Engineer: What is the target, and where does the binder sit?

Analyst: It is a DUF1415 domain-containing protein from Alteromonadaceae, possibly just one domain. The site combines hydrophobic residues on helices with aspartates in and around the neighbouring loops.

Engineer: The target sequence is: MNYIPPTPACEDVKRWLDTMVIGHNFCPFARFVRDQQRIRYVDIASDDMAEVLTGLRAEFDHLDETPKTSTTLVVLPLGWQDFEDYLLLVDVAQQSLEHWGYEGCYQLASFHPDYLFDGEPSGAASHFTNRAPHPVIHIIREAEMEQALAHHADPESIPQTNIETAESLGKKALQAQLDACKHRD

The starting 63-residue minibinder is: SLTEEEREELEETLEELEERVRELRRKIRRLKKQGENIGEYEEAKEEKKKVFVQIAKILQKLS

Here is the predicted structure of the unmutated complex.
């Protein structure tokens, strides 16, 4: 059971989660689960897609075996800094989730240092809702997501509210906060 | 379903493709550091993407 970030990269992601995701309310699921304090952090420091998928399957199995763990943040500190490479990995991970029989039980959320939403200008501040200090694959229990959304006063407003919050804060401030989450070697 | 021989062949190909990705990453890093080979840099990035797609297809067959 690993609710304490085990590596410096996982510590960076926890700081980002606390100060940016929860601090700016970009993801109500994260706030709901953080209040429970049962977030598992792991890193998979491999640039091989096959090794990452093996690790991801083990984390799905861990969630199945460990109901106490609310959600898992898988940090990818090595090899996935190129956003296009990361997107291909996420696409394969989603297809694998379906093949492994986990569709309907788990879903994946994507976070990346260079994250870009489709259809938004490349310079938009709204991209920062999904920019993490390292590439992350977030494994979410469908039941926990449903429960978190039931606690939200207006879950349908979340995407537009996130855009408005990010634009109000501004790209420069958001970038500075993101940089402050990263450890120094 | 895959025979043992078919699985072994796919795993060998997977290893070769993963090594090719590592080669392309080294080439891309070198080209970026040199700075003047934009066409070759973009070609190497595109080849890496194609190799990743091949890896993804093999992993689907092995899953």
């Amino acid at each position: 059971m690993n609710y304490i970030p085990p590596t410096p990269a996982c510590e960076d992601v926890k700081r980002w989660l606390d100060t940016m995701v929860i601090g700016h309310n970009f993801c109500p699921f994260a706030r709901f689960v953080r209040d429970q304090q049962r977030i598992r952090y792991v890193d998979i420091a491999s640039d091989d897609m096959a090794e990452v998928l093996t690790g991801l399957r083990a984390e799905f199995d861990h969630l199945d075996e460990t109901p106490k763990t609310s959600t898992t943040l898988v940090v990818l500190p090595l090899g996935w800094q190129d956003f296009e490479d990361y997107l291909l990995l996420v696409d394969v991970a989603q297809q694998s989730l379906e093949h492994w029989g986990y569709e309907g039980c788990y879903q994946l959320a994507s976070f990346h240092p260079d994250y870009l939403f489709d259809g938004e200008p490349s310079g938009a501040a709204s991209h920062f809702t999904n920019r993490a200090p390292h590439p992350v694959i977030h494994i979410i229990r469908e039941a926990e997501m449903e429960q978190a959304l039931a606690h939200h006063a207006d879950p349908e407003s979340i995407p537009q509210t996130n855009i408005e919050t990010a634009e109000s804060l501004g790209k420069k401030a958001l970038q500075a906060q993101l940089d402050a989450c990263k450890h120094r070697d | 379903s895959l025979t043992e021989e078919e699985r072994e062949e796919l795993e060998e190909t997977l290893e070769e493709l993963e090594e090719r990705v590592r080669e392309l990453r080294r080439k891309i890093r070198r080209l970026k550091k040199q700075g003047e080979n934009i066409g070759e840099y973009e070609e190497a990035k595109e080849e890496k993407k194609k190799v990743f797609v091949q890896i993804a297809k093999i992993l689907q067959k092995l899953s």

Analyst: Every structure and outcome here is computed, with no experiment behind it. Residues being replaced always belong to the binder, and the partners they touch belong to the target.

Engineer: Binder A56, in helix 2, grazes M49 and V92, while S63, at the tail, grazes H99. What's the verdict on A56->G/S63->Q?

Analyst: Favourable: predicted binding improves, and this becomes the baseline. Q63 hydrogen-bonds to S96, H99 and W100, and binder Q60 gains a bond to S96. G56 still hardly touches, so glutamine's longer reach is the likelier cause, though neither replacement is isolated.

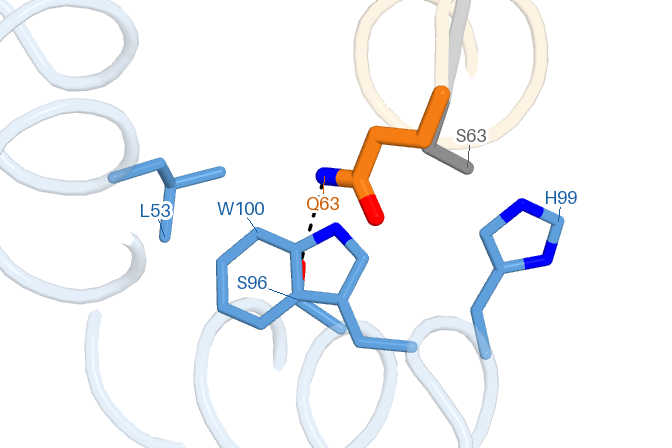
S63->Q near target S96, H99 and W100, with the old side chain gray, the new one orange and the target blue. Throughout, dashed lines are the polar contacts of just the one model drawn; the description keeps to bonds found in a majority of the models.

Engineer: In helix 2, K48 forms salt bridges with D82 and D85, and L59 rests against M49, A50 and L53. Should I expect K48->N/L59->A to leave binding intact, or change it?

Analyst: Change it, much for the worse, in the prediction. N48 manages a hydrogen bond to D85, and A59 reaches only A50. Lost charge pairing and lost hydrophobic contact probably both matter.

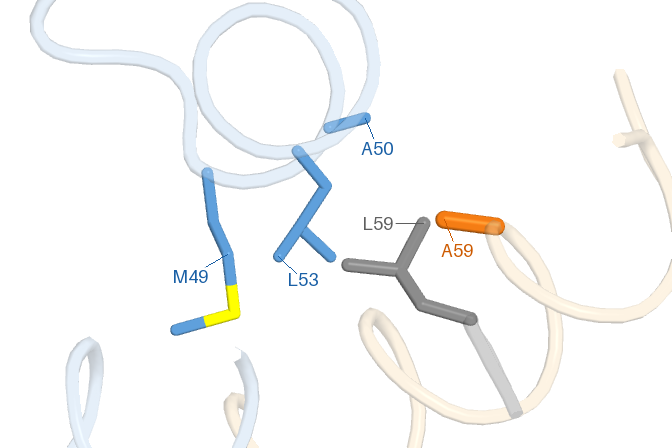
L59->A near target M49, A50 and L53.

Engineer: Binder K49 leans on L88, and F52, mid-helix 2, lies against M49, W80, D85 and L88. Does K49->M/F52->I undermine what the baseline does well?

Analyst: Yes, severely: no reliable bound arrangement is predicted. Beta-branched isoleucine may fit the phenylalanine's space poorly, but the methionine could also be responsible.

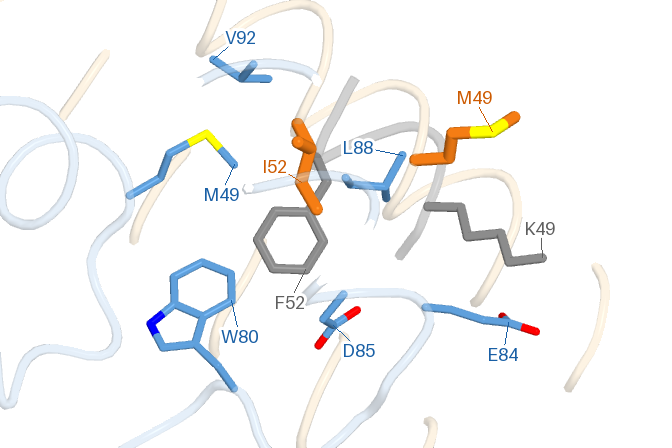
F52->I/K49->M near target M49, W80, D85 and L88.

Engineer: R22, in helix 1, only brushes D47. What's the verdict on R22->L/F52->M, which again replaces that central ring?

Analyst: Unfavourable, with far weaker predicted binding. L22 finds no stable partner, while M52 and binder E18 both lose target M49. Removing a positive charge near the aspartates may add to the cost.

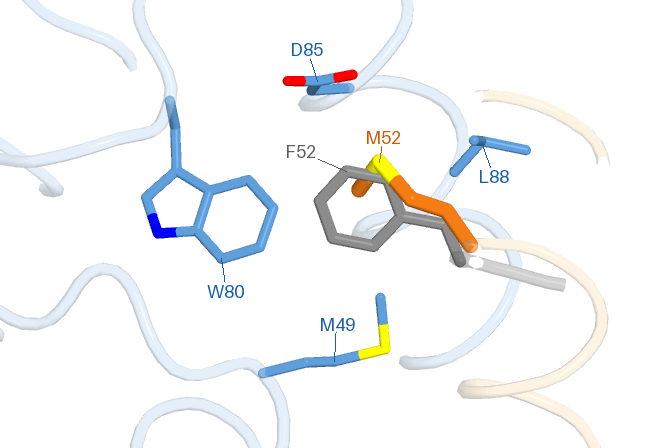
F52->M near target M49, W80, D85 and L88.

Engineer: R25, in helix 1, bonds to the G79 backbone and pairs with D85. Would R25->K/F52->L leave binding intact, or change it?

Analyst: Leave it about intact, as modelled, and the baseline stays. K25 keeps the backbone bond but loses the salt bridge, and L52 touches only D85 and L88. The contacts don't explain why this is tolerated when the methionine mutant is not.

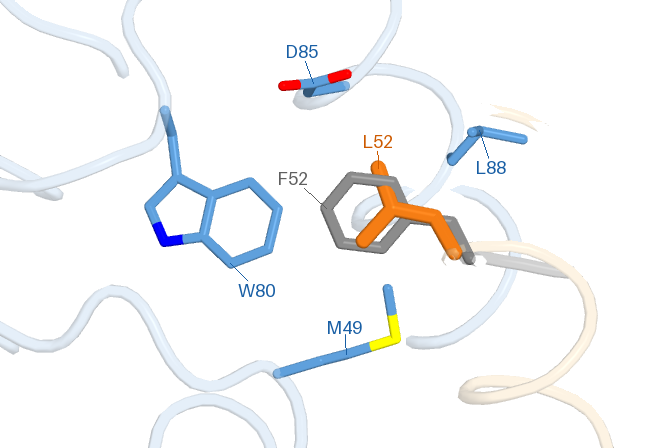
F52->L near target M49, W80, D85 and L88.

Engineer: Does K48->F/F52->D, replacing the lysine at D82 and D85 and the ring beside W80, undermine the baseline?

Analyst: Yes, heavily, with no dependable complex predicted. It likely reverses what the surface needs, putting a hydrophobic ring by the aspartates and an acid among hydrophobic residues next to D85.

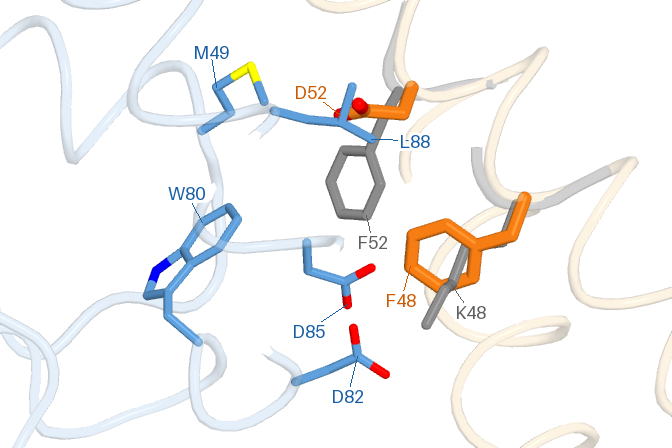
F52->D/K48->F laid onto the baseline's pose, near target W80, D82 and D85.

Engineer: K45, in helix 2, just reaches E84, while K48 holds its salt bridges. What's the verdict on K45->H/K48->Y?

Analyst: Strongly unfavourable: the prediction cannot place the binder confidently. Both replacements remove positive charge facing acidic residues, a plausible cause.

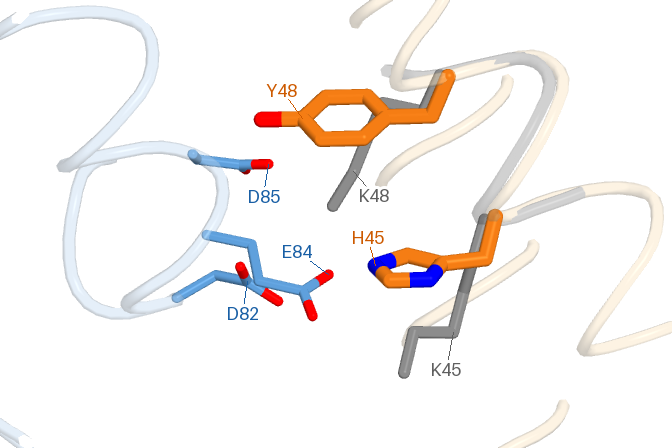
K48->Y/K45->H laid onto the baseline's pose, near target D82, E84 and D85.

Engineer: E18, in helix 1, presses against the like-charged D48 and bonds to the M49 backbone. Should I expect E18->K to leave binding intact, or change it?

Analyst: Leave it intact, by the prediction, so it isn't kept. K18 forms a salt bridge with D48 but gives up the backbone bond, and the two may cancel.

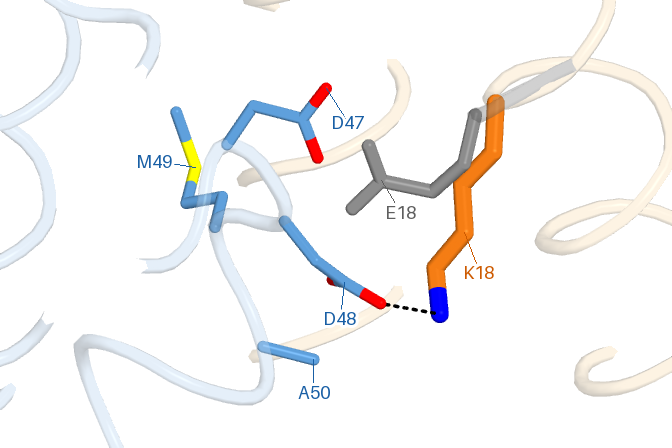
E18->K near target D47, D48, M49 and A50.

Engineer: Q60, late in helix 2, touches Q95 and bonds to S96. Does K48->H/Q60->N, which also replaces the aspartate-bound lysine, undermine the baseline?

Analyst: Yes, badly: no trustworthy placement is predicted. Histidine is shorter than lysine and mostly neutral. Every mutant lacking K48 fares far worse, which implicates it, although each carries a second replacement.

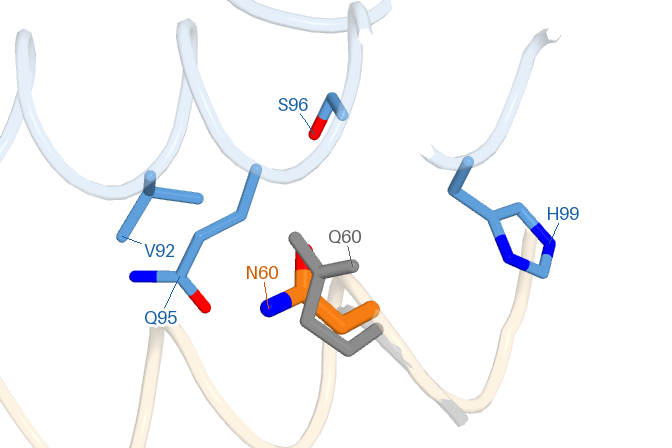
Q60->N laid onto the baseline's pose, near target V92, Q95 and S96.

Engineer: What's the verdict on E18->K/Q60->H, changing the residues that face D48 and Q95?

Analyst: Neutral. Predicted binding is essentially unchanged, and the baseline stands. K18 again pairs with D48. H60 adds packing and a backbone bond at V92, but binder Q63 loses its bond to W100, perhaps offsetting that.

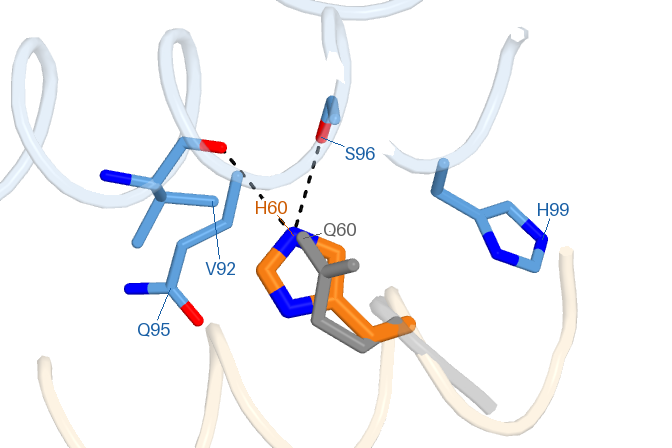
Q60->H near target V92, Q95 and S96.

Engineer: L14, in helix 1, skims A50, and Q60 still meets Q95 and S96. Would L14->A/Q60->L leave binding intact, or change it?

Analyst: Change it, for the better, as computed, and both enter the baseline. A14 has no steady contact, while L60 settles against V92 and Q95. Hydrophobic packing there may be worth more than the S96 bond, though A14 could contribute.

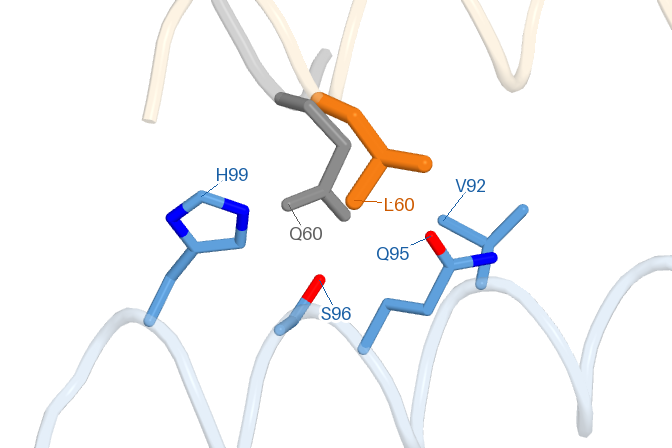
Q60->L near target V92, Q95 and S96.

Engineer: G56 scarcely meets M49 and V92, while Q63 bonds to S96 and W100 and touches H99. Does G56->F/Q63->E undermine the new baseline?

Analyst: Yes, predicted binding drops sharply, despite new contacts. F56 reaches V92 and Q95, and E63 pairs with target R57 but loses S96. Binder L59 leaves M49 and R25 loses its D47 salt bridge, suggesting that the bulky ring may disturb the fit.

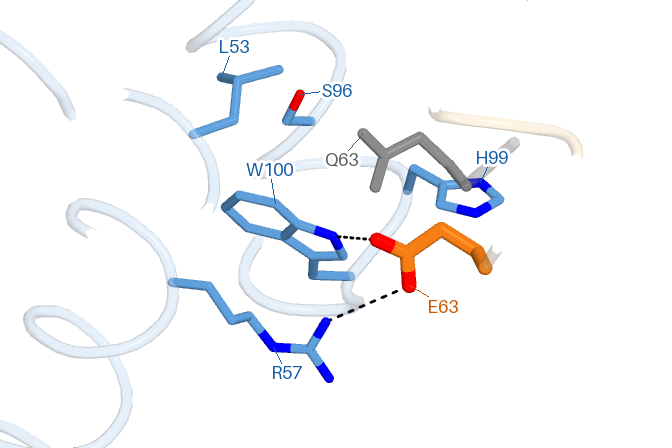
Q63->E near target R57, S96, H99 and W100.

Engineer: E18 now bonds to the M49 and A50 backbone beside D48, and L59 covers M49, A50 and L53. What's the verdict on E18->N/L59->Y?

Analyst: Unfavourable, with much weaker modelled binding. N18 hardly reaches D48, Y59 misses M49, and binder R22 loses a salt bridge with D48. Tyrosine may be too large for this patch, or asparagine too short for its own.

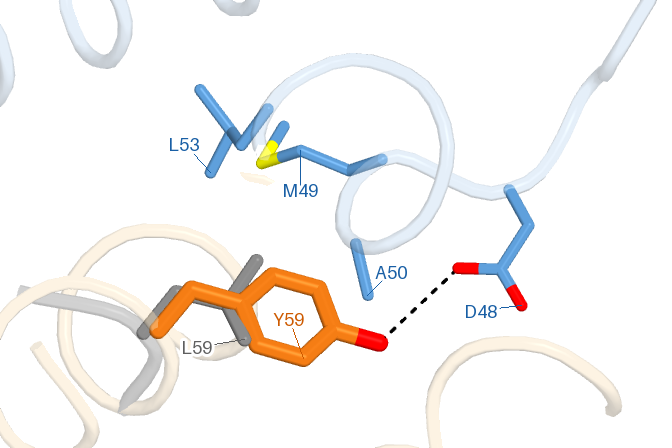
L59->Y near target M49, A50 and L53.

Engineer: R25 currently pairs with D47 and D85 and bonds to the D47 and G79 backbone, while E18 sits by D48. Should I expect E18->D/R25->A to leave binding intact, or change it?

Analyst: Change it, far for the worse, in the prediction. Neither new residue holds a contact, the binder shifts, and its R22 and K48 lose salt bridges. Shortening both side chains probably unmoors helix 1.

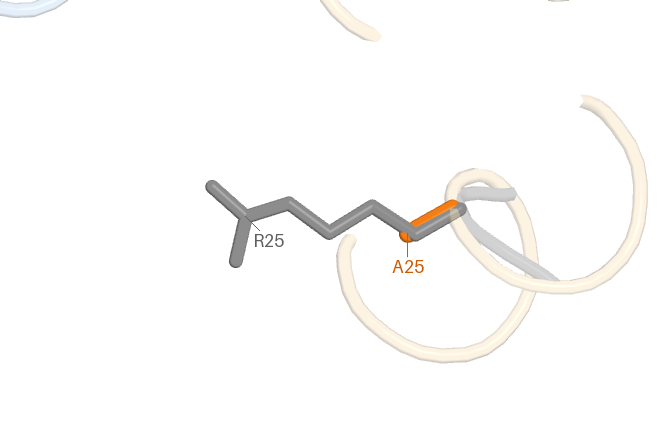
R25->A with the old binder laid onto the new pose, and no target residue near enough to draw.

Engineer: Does E18->H alone, at that spot by D48 and the M49 and A50 backbone, undermine the baseline?

Analyst: No, it builds on it: predicted binding improves, and H18 is kept. It hydrogen-bonds to D47 and lies against D47 and D48, though binder R22 and R25 each lose a salt bridge. Lysine also removes the repulsion yet gains nothing, so the ring's fit to D47 probably matters.

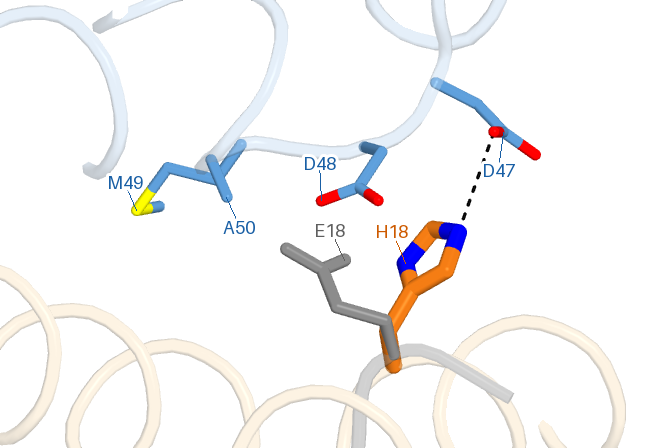
E18->H near target D47, D48, M49 and A50.

Engineer: Which design is best overall?

Analyst: That one, carrying L14->A/E18->H/A56->G/Q60->L/S63->Q. Its interface is confidently modelled, and its predicted binding is far better than the start's.

Its sequence is: SLTEEEREELEETAEELHERVRELRRKIRRLKKQGENIGEYEEAKEEKKKVFVQIGKILLKLQ

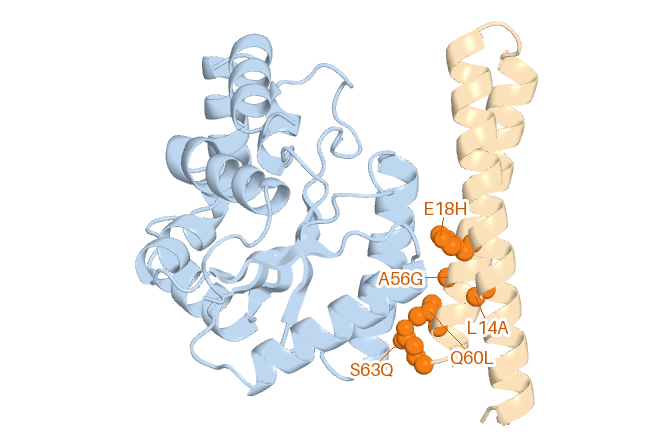
The final complex, with the target pale blue, the binder pale orange and side chains that differ from the start as orange spheres.

Engineer: So what does this target want from a binder?

Analyst: The predictions favour a hydrophobic stripe with polar anchors. Binder F52, I55 and L59 cover the surface around target M49, and L60 extends the stripe to V92. Leucine is tolerated at 52, at least alongside K25. Binder K48, R25 and R22 supply long, positive side chains for target D82, D85 and D47. Histidine suits binder position 18, facing D47, and glutamine suits 63, facing S96 and W100.

The predictions argue against removing K48, short side chains at 18 or 25, an acid, isoleucine or methionine at 52, a bulky ring at 56, and alanine or tyrosine at 59. Those warnings come from paired replacements, so the blame on any one position remains an inference.